Mutating a nanobody against a thermonuclease

The target is thermonuclease from Posidoniimonas corsicana: MVLLACVLRVWDLAEQSGGPPPVAEGEHRVARVVDGDTLVLDTGVRVRLQGVDSPEAARDGLPAEPWAADATDFARRFVDHAGGVVRLTLTDERLDRYGRTLAFVWDGPQCLNELLVSEGLAQARLDYRFTGTMRRRLADAQRDAQDRAVGLWSRPPTPQPTDAQDAR

The starting binder is a 120-residue nanobody: QVQLVESGGGLVQAGGSLRLSCAASGSDFDVYNMGWYRQAPGKQREVVATSAPSGNTNYADSVKGRFTISRDNDKNTVDLQMNNLKPEDTADYYCRALIFPKGSPITTYWGQGTQVTVSS

In silico complex, binder last:
């Protein structure tokens, strides 16, 4: 009786809030992959991969950035490999300024955020707030990708422009 | 387990051409992310070209316009046609497969490599 009443109470509070239920940690079905760092759940919730920044797809008359299609393809293949259902872990900062849910995205022990970075298909963004464990994992993944010169790291550094006159 | 076997390396003069081939074992080749990588002596391994299952390809800037990656899903091969070779292209060339196996973690396999030497 009390347990059933508690369950019904939680359900009623969510409906009274007037919006879709808050995203909980755990398993979620993905409706589509927008690009390498953005998913849409079957509930319509937009998920932004925490701690990473993938190359931008073509938009507004601008061409896709290098490796953008590869990043999107990887994320789609990850979700398909997971059977369309991924596990989300959330951070203290639940939403970005655009209302997207900030999350790490998992299939078993493998993290999509980390895998994208280790493949050179996303840059680690360690200036965001999340746990020290995940911060270290993303930093290590980026160092590994840089050491292997994969994806985003396959280009040699451009000489500094402030010394451009030394070639005259 | 996937096995990758490269072939086609050798010695060539600058300006010349070589075609590398990578034969992959296993079923499901048509869903493998394939790529060619290279490692020059004393340097880090770097991506040269990739071939996604969708047919999308990508190239390192240093080889764009000179190298062409192609795949043949019937033969389970991915080839790298290398034209206008330069001494800077001298390296061990490795085939790589990125695989999303059923019921197992996402996994990468490497071939043992084939040596390309471009003399000036």
């Amino acid at each position: 009786m009390v347990l059933l009443a508690c369950v019904l109470r939680v359900w009623d509070l969510a409906e009274q809030s007037g919006g879709p239920p808050p995203v909980a940690e755990g398993e979620h079905r993905v409706a589509r992959v927008v690009d390498g760092d953005t998913l849409v759940l079957d509930t319509g919730v937009r998920v932004r991969l925490q701690g990473v920044d993938s190359p931008e797809a073509a938009r507004d008359g601008l061409p896709a950035e290098p490796w953008a299609a590869d990043a999107t393809d990887f994320a789609r293949r990850f979700v398909d490999h997971a059977g369309g259902v991924v596990r989300l872990t959330l951070t203290d900062e639940r939403l970005d300024r655009y209302g997207r849910t900030l999350a790490f995205v998992w299939d078993g022990p493998q993290c999509l955020n980390e895998l994208l970075v280790s493949e050179g298909l996303a840059q680690a963004r360690l200036d965001y707030r999340f746990t020290g464990t995940m911060r270290r994992r993303l930093a290590d993944a980026q160092r590994d990708a840089q050491d292997r010169a994969v994806g985003l790291w396959s280009r040699p550094p451009t000489p500094q422009p402030t010394d451009a006159q030394d070639a005259r | 387990q996937v096995q990758l076997v490269e072939s086609g390396g050798g010695l060539v003069q600058a300006g010349g051409s070589l075609r590398l081939s990578c034969a992959a074992s296993g079923s499901d080749f048509d869903v493998y992310n394939m790529g060619w990588y290279r490692q020059a002596p004393g340097k880090q391994r770097e991506v040269v070209a990739t071939s996604a299952p969708s047919g999308n390809t990508n190239y390192a800037d240093s080889v764009k316009g000179r190298f062409t990656i192609s795949r043949d899903n019937d033969k389970n091969t991915v080839d790298l046609q290398m034209n206008n070779l330069k001494p800077e292209d001298t390296a061990d060339y490795y085939c790589r497969a990125l695989i999303f196996p059923k019921g197992s973690p996402i996994t990468t396999y490497w071939g043992q490599g084939t040596q390309v030497t471009v003399s000036s």

The target site includes a helical stretch bearing Asp70, Asp73, Phe74, Arg77, Phe78 and His81. Glu119 and Arg148 also lie in helices, while Trp67, Gln110 and Val150 sit in loops. Below, residues belong to the binder unless marked as the target's, and numbering runs sequentially along each chain, not by an antibody scheme. All structures and outcomes here are computed, not measured. Each round mutates the best sequence so far, called the working design.

Round 1 makes Pro53Gly in CDR2, which is superior by the score and is kept. Proline only grazes target Asp73 and Arg77, and glycine only Arg77. The binder shifts, however: Asp30 gains a salt bridge to target Arg77, and Tyr32 gains contacts with target Asp70 and Asp73. A more flexible loop may permit this repositioning.

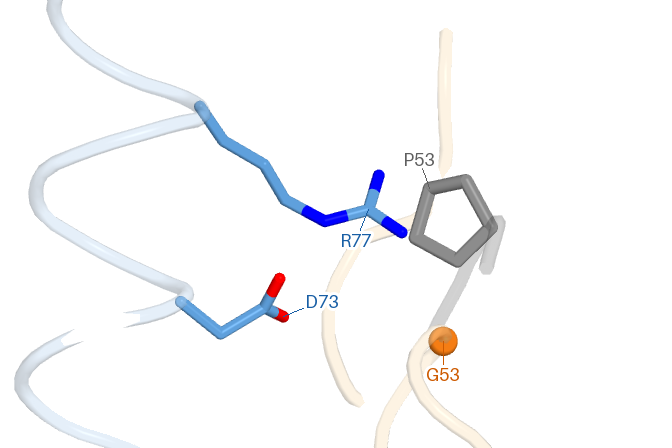
Pro53Gly near target Asp73 and Arg77, with the old residue gray, the new one orange and the target's residues blue. Only one of the repeated predictions is pictured each time, with dashes for its possible hydrogen bonds; some don't hold up in repeat predictions, and the text doesn't count them.

Round 2, Thr50Ser/Arg96Lys/Leu98Phe, is expected to hurt greatly and is dropped. In the working design, Thr50 in CDR2 brushes target Trp67. In CDR3, Arg96 forms a salt bridge with target Glu119, and Leu98 rests against target Phe74 and Glu119. The variant cannot be placed reliably, so its contacts are unknown.

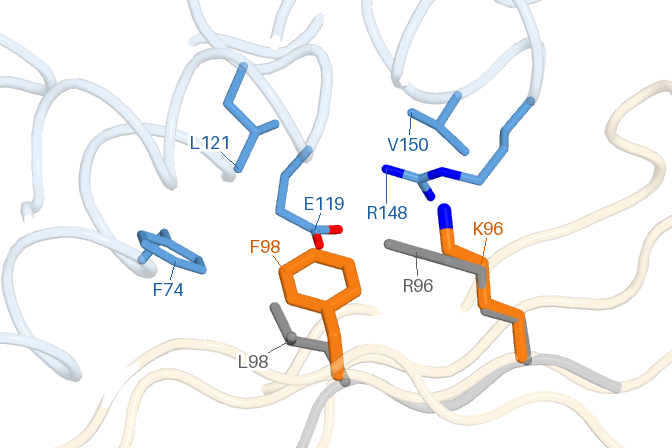
Leu98Phe and Arg96Lys overlaid on the earlier pose, near target Phe74, Glu119 and Arg148.

Round 3 tries Asn56Gly/Phe100Met, which is inferior by the score and is set aside. Position 56 in CDR2 loses its hydrogen bond to target Asp70. In CDR3, methionine keeps the phenylalanine's contacts with target Arg77 and His81 but loses Phe74. Either loss could matter.

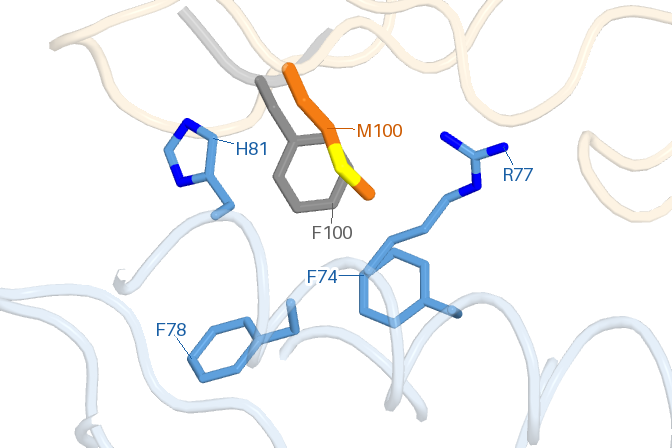
Phe100Met beside target Phe74, Arg77, Phe78 and His81.

In round 4, Tyr32Pro/Ser54Gly/Asn56Gly is expected to help and becomes the working design. Proline in CDR1 keeps only the tyrosine's contact with target Phe74. In CDR2, where Ser54 had skimmed target Asp73 and Asn56 had bonded to target Asp70, Gly54, Gly55 and Gly56 now all make backbone hydrogen bonds to that Asp70. Gly54 also bonds to target Asp73, and Asn33 to target Glu119. Glycine allows unusual turns, which may let the backbone cup a carboxylate, though no single mutation can take the credit.

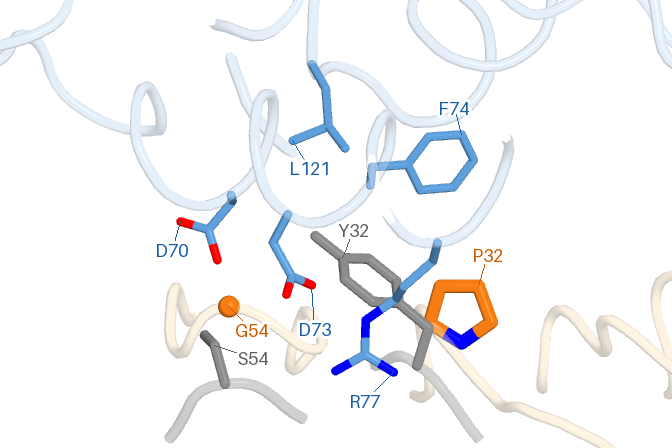
Tyr32Pro and Ser54Gly with target Asp70, Asp73, Phe74 and Arg77.

Round 5 introduces Ala52Leu in CDR2, which is superior by the score and carried forward. Alanine lies against target Asp70, and leucine keeps that contact while reaching target Trp67. Added nonpolar contact with the indole ring is the likely benefit.

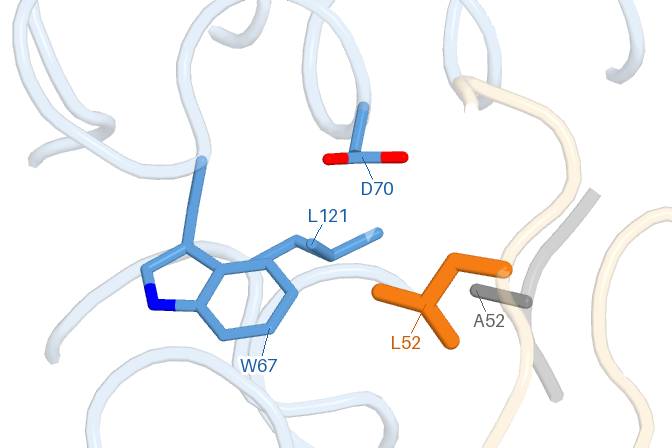
Ala52Leu with target Trp67, Asp70 and Leu121.

Round 6 brings Asp30Glu/Asn33Glu to CDR1, a pair that is expected to hurt and is not kept. Glu30 preserves the salt bridge to target Arg77 but loses the packing against it. Glu33 replaces a hydrogen bond to target Glu119 with neighboring negative charges, a plausible source of repulsion.

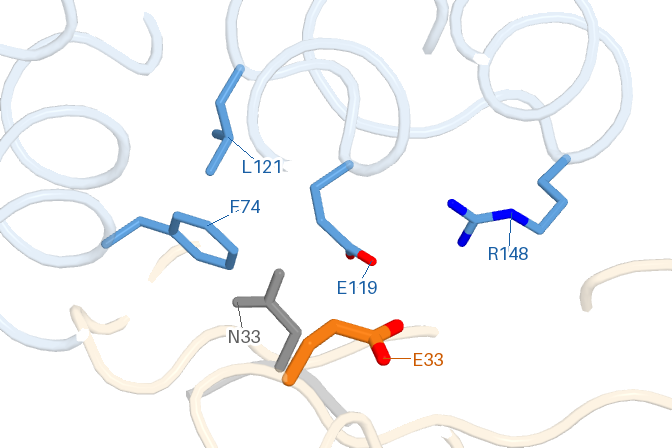
Asn33Glu near target Phe74, Glu119 and Arg148.

Leu98Asn/Phe100Ile/Ile106Ser, in round 7, is far inferior by the score and is discarded. The original CDR3 side chains together cover target Phe74, Phe78 and their neighbors. No dependable pose emerges for the variant, but shrinking this hydrophobic cluster and making it more polar probably suits those rings poorly.

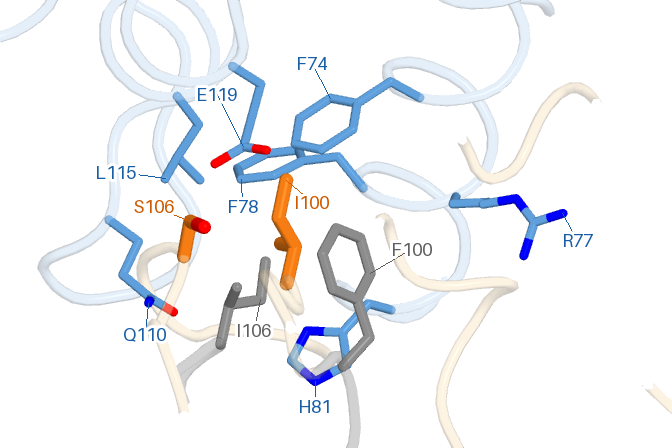
Phe100Ile and Ile106Ser overlaid on the earlier pose, near target Phe74, Phe78, His81 and Gln110.

Round 8 tests Thr57Lys in CDR2 and comes out about level, so threonine stays. Both residues only brush target Trp67, suggesting that this side chain contributes little.

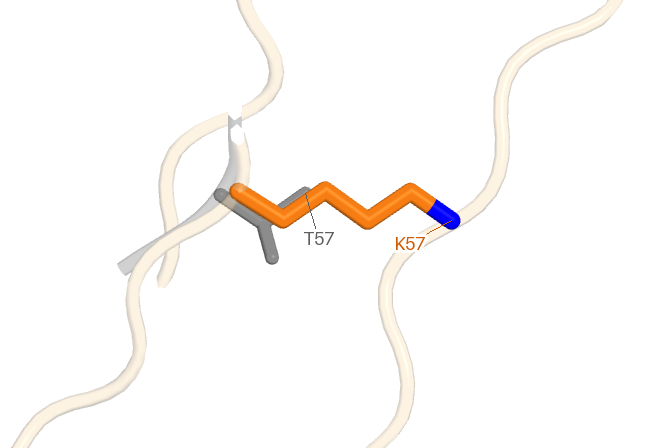
Thr57Lys, with no target residue close enough to be drawn.

Round 9, Asp30Gln/Thr50Ser, is essentially neutral by the score, and the working design stands. Glutamine trades the salt bridge with target Arg77 for hydrogen bonds to target Arg77 and Asp80, while still lying against the arginine. Serine gives up a faint contact with target Val150. Its tolerance here hints that the CDR3 mutations caused the trouble in round 2.

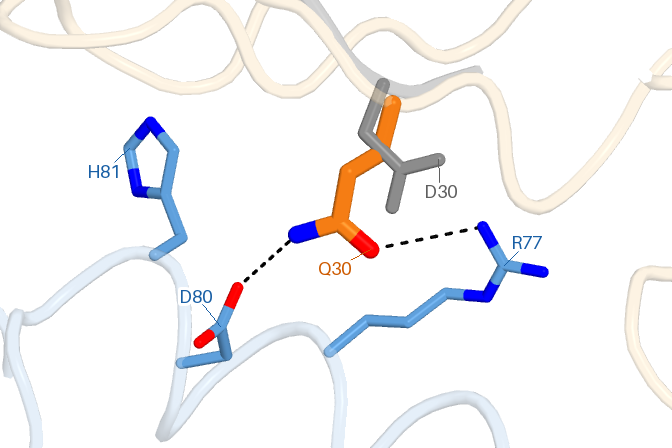
Asp30Gln with target Arg77, Asp80 and His81.

In round 10, Asp30Glu/Pro105Val is inferior by the score and is left behind. Valine in CDR3 settles against target Pro109 and Gln110, where proline scarcely reached Gln110. Yet the binder shifts, Pro32 leaves target Phe74, and Glu30 again keeps its salt bridge without the packing. A local gain can come with losses elsewhere.

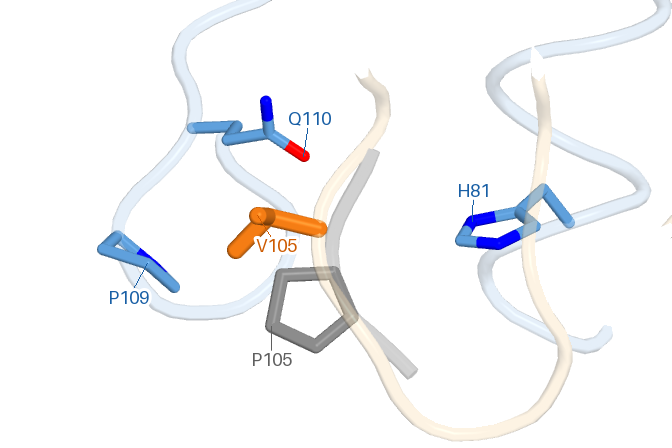
Pro105Val with target His81, Pro109 and Gln110.

Round 11 combines Gly56Pro/Arg96Ile, which is expected to hurt severely and is rejected. The variant's placement is too uncertain to read contacts from. Chemically, proline lacks the backbone NH that Gly56 can offer target Asp70, and isoleucine cannot replace the salt bridge to target Glu119, so either could be responsible.

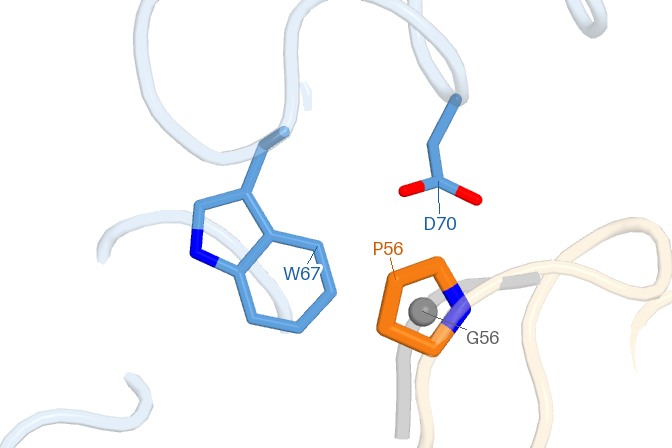
Gly56Pro overlaid on the earlier pose, near target Trp67 and Asp70.

Round 12 makes Gly55Leu alone, and it is far inferior by the score, so glycine remains. A backbone hydrogen bond to target Asp70 gives way to packing against target Asp73. The binder moves, and Pro32, Asn33 and Leu52 lose their respective interactions with target Phe74, Glu119 and Trp67. This turn apparently accommodates a side chain poorly.

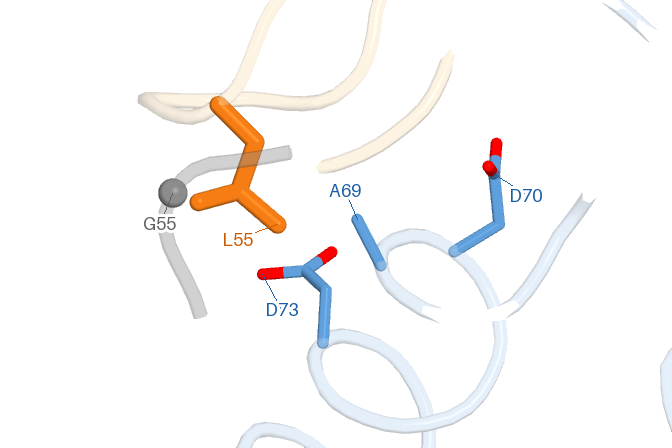
Gly55Leu with target Ala69, Asp70 and Asp73.

Pro101Ala in CDR3, tried in round 13, is expected to hurt and is not adopted. The backbone hydrogen bond to target His81 survives, so the local contact does not explain the result. Farther off, Pro32 loses its packing and Asn33 its bond to target Glu119. Proline's rigidity may help position the loops.

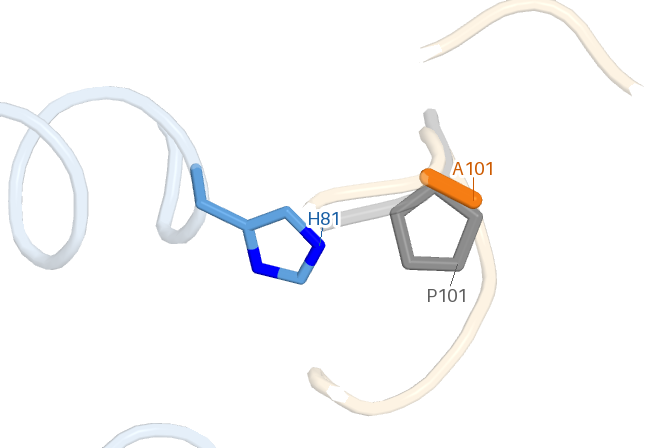
Pro101Ala beside target His81.

Round 14 tries Gly55Asn/Gly56Pro, which is greatly inferior by the score and is dropped. Both positions lose their backbone bonds to target Asp70 and find no lasting replacement. The pose changes, and the salt bridge from Asp30 to target Arg77 breaks. This again suggests that the turn depends on glycine.

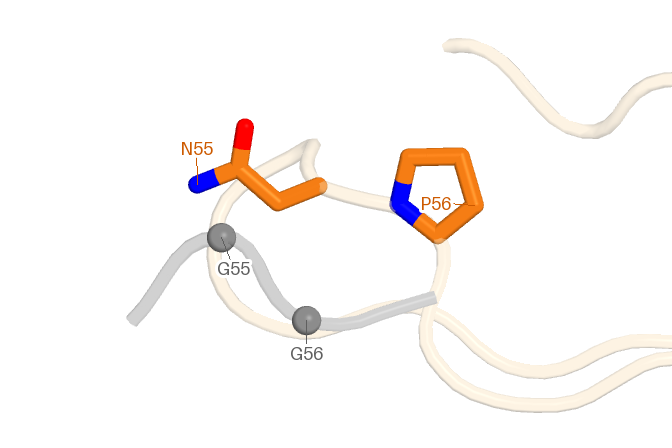
Gly55Asn and Gly56Pro, with the old binder overlaid on the new pose and no target residue close enough to be drawn.

In round 15, Met34Phe/Phe100Met is expected to help and is kept. Position 34 in CDR1 has no stable target contact before or after, and Met100 touches target Phe74, Arg77, Phe78 and His81, just as phenylalanine did. The contacts do not explain the gain. Phe100Met also appeared in the inferior pair of round 3, so the benefit may come from Phe34 or from the changed surroundings.

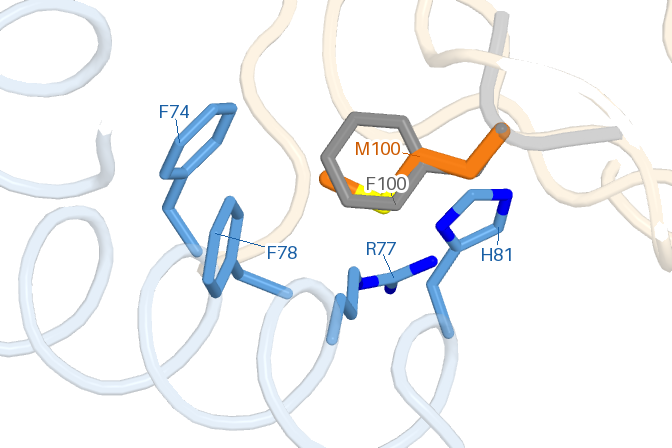
Phe100Met among target Phe74, Arg77, Phe78 and His81.

The best design overall carries Tyr32Pro/Met34Phe/Ala52Leu/Pro53Gly/Ser54Gly/Asn56Gly/Phe100Met. It is far superior to the start by the score, and its interface is predicted with confidence.

Its sequence is: QVQLVESGGGLVQAGGSLRLSCAASGSDFDVPNFGWYRQAPGKQREVVATSLGGGGTNYADSVKGRFTISRDNDKNTVDLQMNNLKPEDTADYYCRALIMPKGSPITTYWGQGTQVTVSS

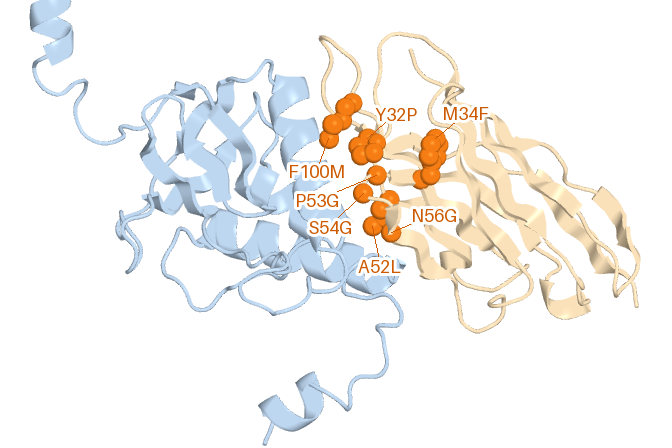
The final complex, with the target pale blue, the binder pale orange and side chains that differ from the start as orange spheres.

Against this target, the predictions favor a CDR2 with glycines from 53 through 56, offering backbone hydrogen bonds to target Asp70, and a leucine at 52 to reach target Trp67. In CDR3, they favor hydrophobic side chains at 98, 100 and 106 over target Phe74 and Phe78, proline at 101 beside target His81, and arginine at 96 to pair with target Glu119. In CDR1, they favor aspartate or glutamine at 30 against target Arg77, Pro32 against target Phe74, and a neutral hydrogen-bonding residue at 33.

The evidence is most direct at 52, 53, 55 and 101, each mutated alone, while the rest comes from combined mutations. The predictions argue against crowding or stiffening the glycine turn, placing a negative charge beside target Glu119, and making the hydrophobic CDR3 cluster polar.